# A Minibinder for a Sphingobacterium NERD Domain Protein

Our target was a NERD domain-containing protein from Sphingobacterium, possibly a single domain of it. Its binding site combined a largely hydrophobic helix face, a neighbouring loop, and a stretch rich in tyrosine and lysine. The binder was a helical miniprotein of 64 residues. Every structure and binding effect I describe was predicted by computation, not measured at the bench.

Target sequence: MRPVIKGYLGELTIRFILSFLNKKEYKVINNVRVFHNGIMAQIDHLIVSRFGLFVIDTKTYKGWIFGNENAYQWKQVIFNNTFRLYNPIRQNLGYTKALQANLNEYPDLDYFPIVVFTHGSKLKVNSSFPVIKYYNLLKIIKSVKDENVSQEIRVNI

Starting binder sequence: MTAKELLKELEELYEKLKEKGINVSKDKLKFLIEKFAKDEDPDDEDFQEFLEEVKEYLKKALKQ

Co-folded model of the target and the binder:
Amino acid sequence: MRPVIKGYLGELTIRFILSFLNKKEYKVINNVRVFHNGIMAQIDHLIVSRFGLFVIDTKTYKGWIFGNENAYQWKQVIFNNTFRLYNPIRQNLGYTKALQANLNEYPDLDYFPIVVFTHGSKLKVNSSFPVIKYYNLLKIIKSVKDENVSQEIRVNI
Amino acid sequence: MTAKELLKELEELYEKLKEKGINVSKDKLKFLIEKFAKDEDPDDEDFQEFLEEVKEYLKKALKQ
């Protein structure tokens, strides 16, 4: 499968899932581009709510995914083959900071970065930031409305 | 319900939505249901809960 087709499936899956959100409470903006310090950051899905902004990046890597929030690279294992990927949490946090810099007139906004893995992955990731499978996404988003929301979901930038 | 049973119900709801002409991209939804069936562990409880949730959203779409 070509990488472009694979990325389309992942984006399609997330857009389908996000279409179930109450449109009076959540505004979804796809493929947001922000510029900060001469670098363009691209956010796959931005969700605007009264609680703040969900900053969602989608990853389509398959197989076993091993990593932690502090590592520069994570490991992907498919059968007996090992591959590397840059830490998607670091990337997502960088995009969140770029977004925050572009919205500096709203200093009280809360940001909720989420890394979402789509079809065919199994996650062995140790992280205080949400790194989840696509089928957990709605539950995580809706949990922020609950006053019992964990501090790990919220980013202190 | 098992994931197999849930996936079969999703396919039936897709066919009903298609017959009523409700604005559901018929190729995209069918394709997604096939991917749910192929790529995930059917015994994963979170996945099963997700399939239940998808079913409920599609039922709501049929009522509109």

We will take the mutants in order, comparing each with the parent sequence, meaning the best design up to that point.

## The target's hydrophobic helix

We begin with Val54→Ser in the binder's third helix, where valine rested against the target's Phe16 and Phe20. Computed binding went down sharply. Serine reached only Phe20, and binder Asp44 lost its hydrogen bond to target Tyr135. A small polar group was probably a poor partner for these aromatic rings.

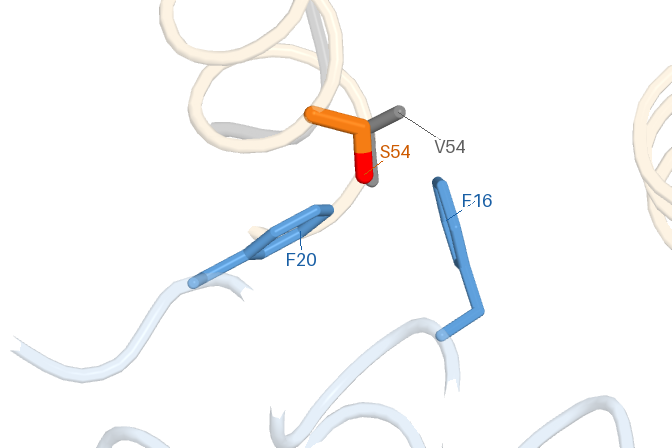
Val54→Ser beside target Phe16 and Phe20, with the old side chain gray, the new one orange and target residues blue. The close-ups each come from a single predicted structure, whose polar contacts are dashed; the discussion ignores those that don't recur across predictions.

Leu32→Val changed a residue in the binder's second helix that lay across target Leu12, Thr13 and Phe16. The result was a large drop in computed binding. Valine kept Thr13 and Phe16 but missed Leu12, suggesting that leucine's length was needed to span this patch.

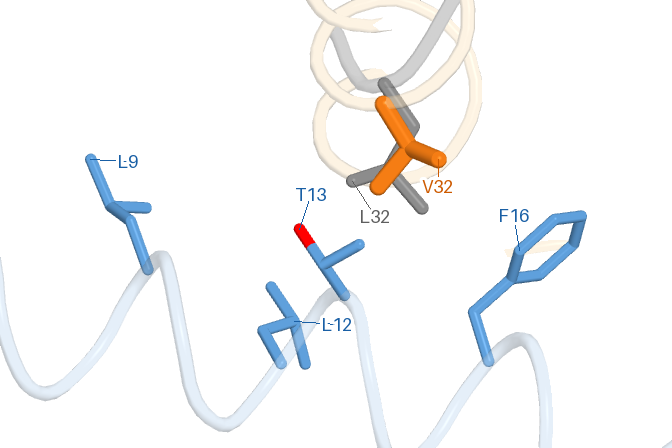
Leu32→Val with target Leu9, Leu12, Thr13 and Phe16.

A turn further along, Phe36→Tyr added a hydroxyl to a ring that sat among target Phe16, His119 and Tyr134. Computed binding fell steeply. Tyrosine gave up Phe16 and met target Thr13 and Thr118. Elsewhere, binder Ser25 gained Phe16 while Val54 lost it, binder Lys35 left target Leu9, and the Asp44 hydrogen bond disappeared. Making room for the hydroxyl seems to have disturbed the wider fit.

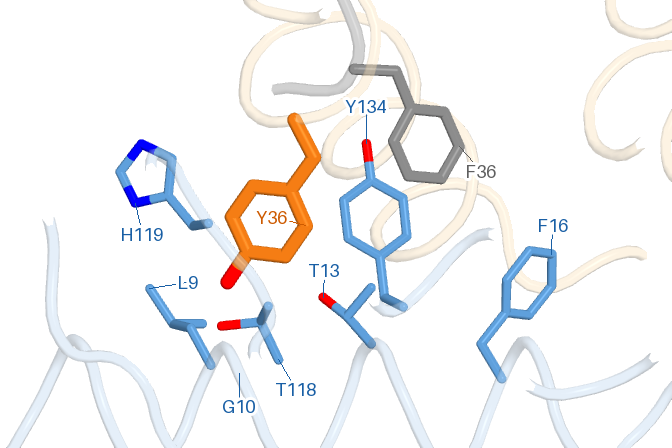
Phe36→Tyr among target residues including Thr13, Phe16, Thr118, His119 and Tyr134.

Back in the binder's third helix, Phe50→Asn replaced a ring touching target Ile17, Tyr134 and Tyr135. This sent computed binding far down. The mutant could not be placed reliably on the target, so its contacts were unknown. Presumably a small amide could not fill the hydrophobic space between these residues.

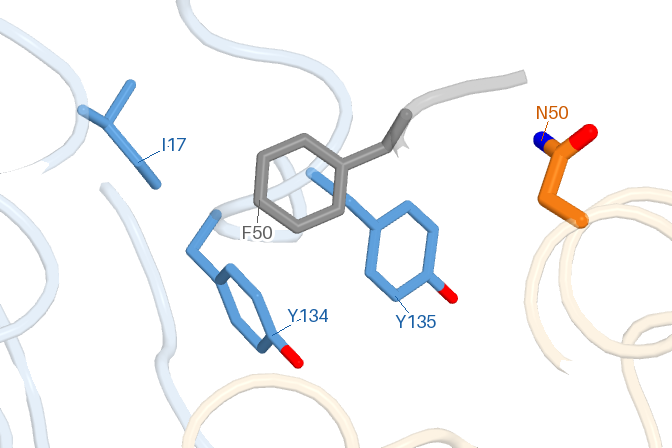
Phe50→Asn laid onto the parent's pose, with target Ile17, Tyr134 and Tyr135.

Next came Leu29→Met in the second helix, where leucine leaned on target Phe16. Computed binding went down. Methionine touched the same ring, so the contacts did not explain the loss, though its more flexible chain may have been costlier to hold still.

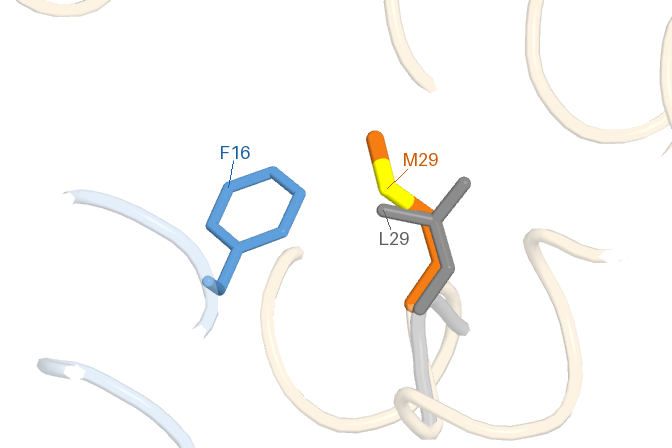
Leu29→Met next to target Phe16.

## Around the target's Tyr135 and Lys139

The starting design was still the parent sequence for Phe47→Leu, a third-helix mutation of a ring that lay against target Tyr135. Computed binding dropped a long way. No dependable bound arrangement emerged, but one reading is that the tyrosine needed a broad aromatic partner.

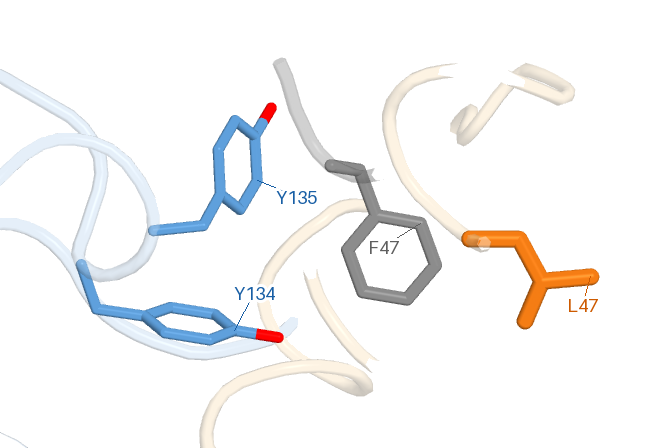
Phe47→Leu superimposed on the parent's pose, near target Tyr134 and Tyr135.

Asp44→Pro altered the binder loop before that helix, where aspartate both touched and hydrogen-bonded to target Tyr135. There was a steep fall in computed binding, and the binder's placement became uncertain. Proline's side chain cannot form that bond, and its rigid ring may also have reshaped the loop.

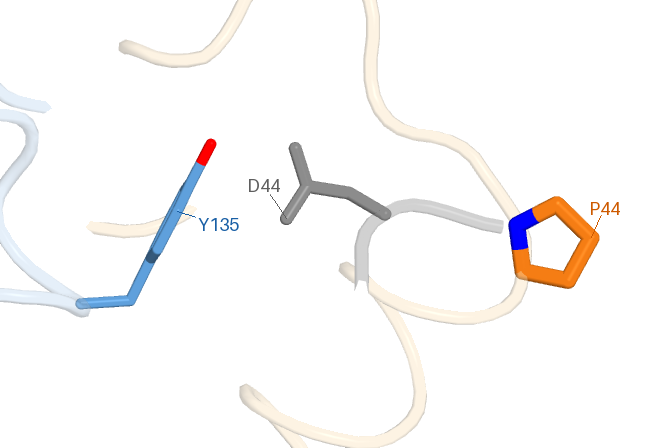
Asp44→Pro laid onto the parent's pose, beside target Tyr135.

What about Glu49→Asp? This third-helix glutamate formed a salt bridge with target Lys139. Computed binding stayed about level, and the parent sequence was kept. The shorter aspartate had no lasting contact with the target, which suggests that the bridge contributed little, as is common for charge pairs exposed to water.

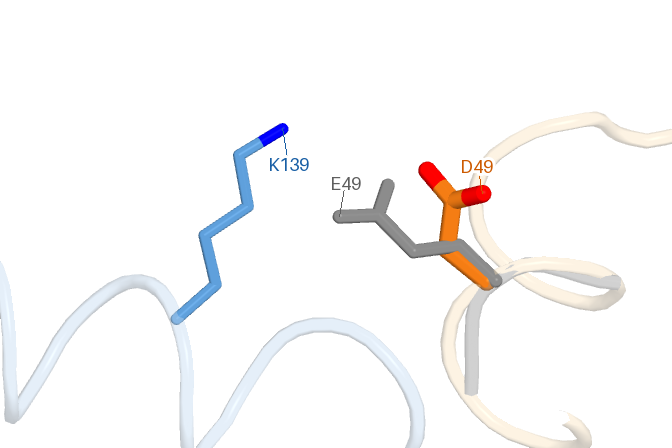
Glu49→Asp with target Lys139.

## From the target's Leu9 to its Phe20

Lys35→Ser shortened a second-helix side chain that lay against target Leu9. Computed binding declined. Serine still touched Leu9, but binder Asp39 shifted from target His119 to Gly120, and binder Asp44 lost its hydrogen bond. Serine's polarity and weak preference for helices may both have counted against it.

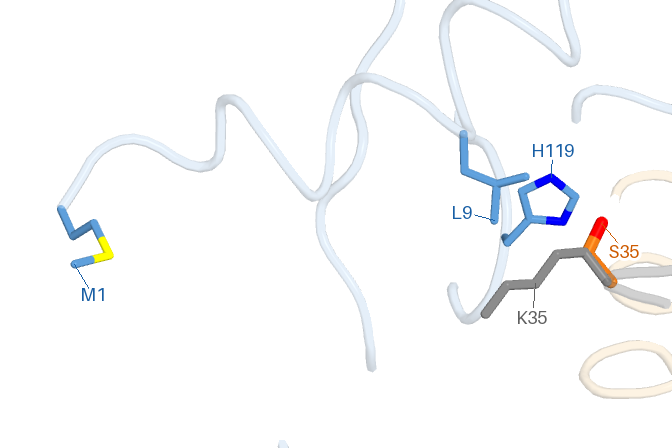
Lys35→Ser near target Met1, Leu9 and His119.

Val54→Pro returned to the binder valine that met target Phe16 and Phe20. Down went computed binding, by a wide margin, and no trustworthy complex was predicted. Proline lacks the backbone hydrogen that a helix uses for bonding, so it probably distorted the third helix.

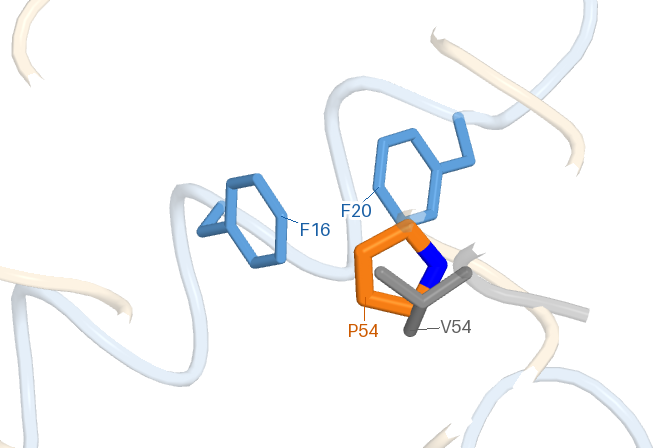
Val54→Pro superimposed on the parent's pose, with target Phe16 and Phe20.

Lys35→Ala revisited the binder lysine beside target Leu9. Computed binding went up, and this mutant became the parent sequence. Alanine kept Leu9 and also touched target His119, which binder Asp39 no longer did. Serine had removed the same charge and much of the same bulk, so the likely advantage was alanine's nonpolar surface and strong preference for helices.

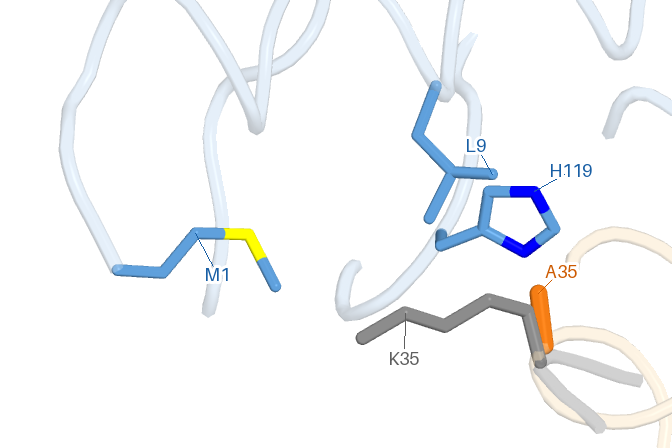
Lys35→Ala near target Met1, Leu9 and His119.

With Ala35 carried forward, Val54→Ser came up again, the valine still touching target Phe16 and Phe20. Computed binding went down, though less steeply than before. This time serine reached both rings, suggesting that being close to them did not make up for losing valine's hydrophobic surface.

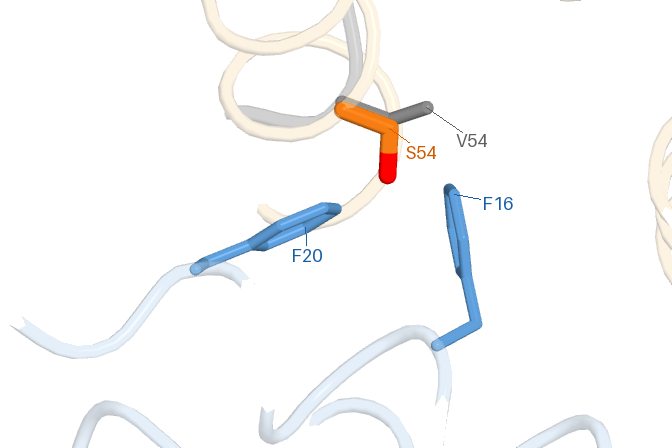
Val54→Ser with target Phe16 and Phe20.

## The target's tyrosine pair

Phe47→Ile put a branched aliphatic group in place of the binder ring next to target Tyr135. Computed binding fell heavily. As with leucine, the prediction settled on no reliable placement, hinting again that hydrophobicity alone was not enough here.

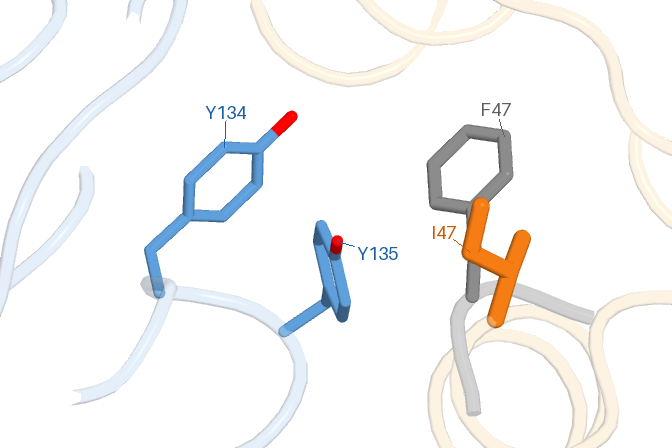
Phe47→Ile beside target Tyr134 and Tyr135.

Phe47→Val tried a smaller side chain at the same contact with target Tyr135. The loss in computed binding was large. Valine still touched the tyrosine, but the interface rearranged. Binder Lys28 gained target Phe16, binder Phe31 gained target His119, and binder Glu53 formed a salt bridge with target Lys142. Meanwhile, binder Leu32, Ala35 and Phe36 lost target Leu12, Leu9 and Phe16, respectively. Taken together, the mutants at position 47 suggested that its ring helped seat the whole binder.

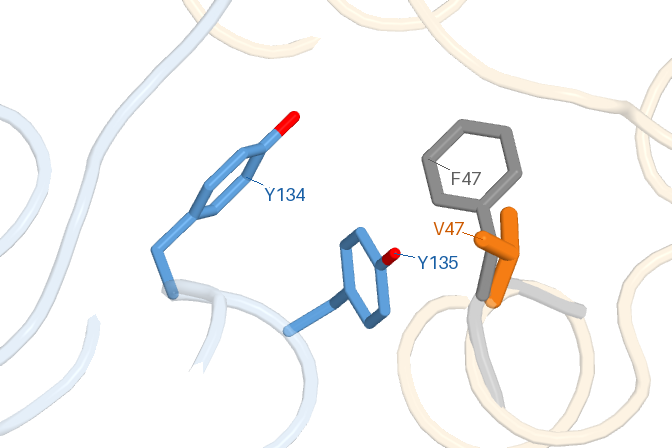
Phe47→Val beside target Tyr134 and Tyr135.

## The periphery of the interface

Glu19→Ala lay in the binder's first helix, where glutamate made no persistent contact with the target. Computed binding rose, and the parent sequence now carried both Ala19 and Ala35. Alanine made no persistent contact either, so the interface offered no explanation. It may have steadied the helix or removed an unfavourable charge.

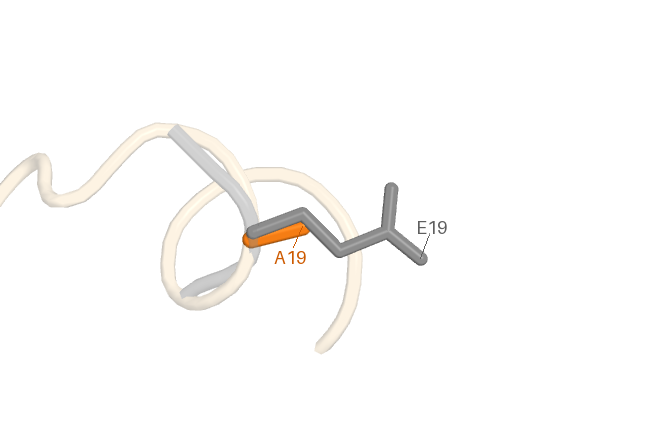
Glu19→Ala, with no target residue close enough to be drawn.

Tyr57→Lys exchanged a third-helix ring that rested on target Phe20. Computed binding went down. Lysine still reached Phe20, but a flexible, charged chain probably covered it less well than an aromatic ring had.

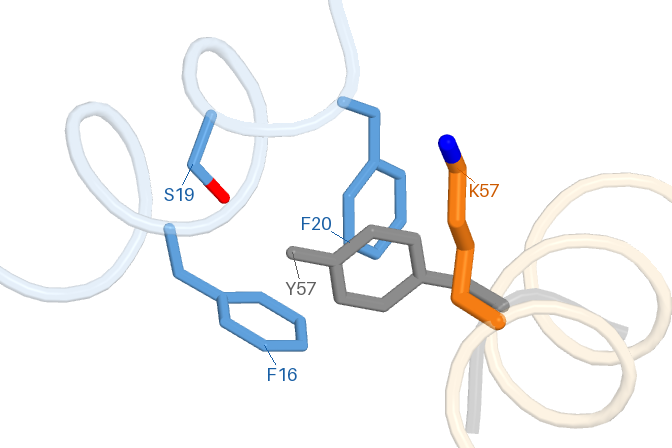
Tyr57→Lys with target Phe16, Ser19 and Phe20.

## The whole interface

The best design carried Glu19→Ala and Lys35→Ala, and its computed binding was far above that of the start, with a confidently predicted interface.

Final binder sequence: MTAKELLKELEELYEKLKAKGINVSKDKLKFLIEAFAKDEDPDDEDFQEFLEEVKEYLKKALKQ

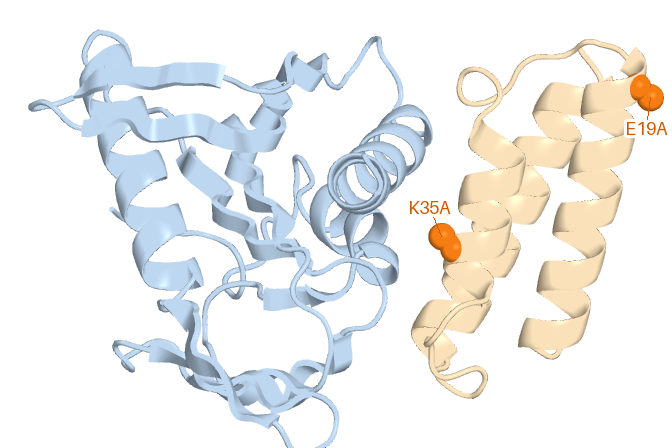
The final complex, with the target pale blue, the binder pale orange and the side chains that differ from the start as orange spheres.

So what did this target want? The predictions favoured phenylalanine at binder positions 36, 47 and 50, gathered around the target's Tyr134 and Tyr135. Along the target's hydrophobic helix, they favoured leucine at binder positions 29 and 32, valine at 54 and tyrosine at 57. Alanine was preferred at position 35, beside target Leu9 and His119, and at position 19, away from the target.

Among the binder's polar residues, Asp44 was favoured over proline, while the salt bridge from Glu49 appeared dispensable. Binder Glu40 met target Lys133 and Tyr134, and binder Asp46 met target Tyr135, Asn136 and Lys139, but neither was mutated, so their importance remained untested.

The predictions argued against shrinking the central hydrophobic side chains, trading the rings for aliphatic or polar groups, adding a hydroxyl at positions 35, 36 or 54, and putting proline at 44 or 54.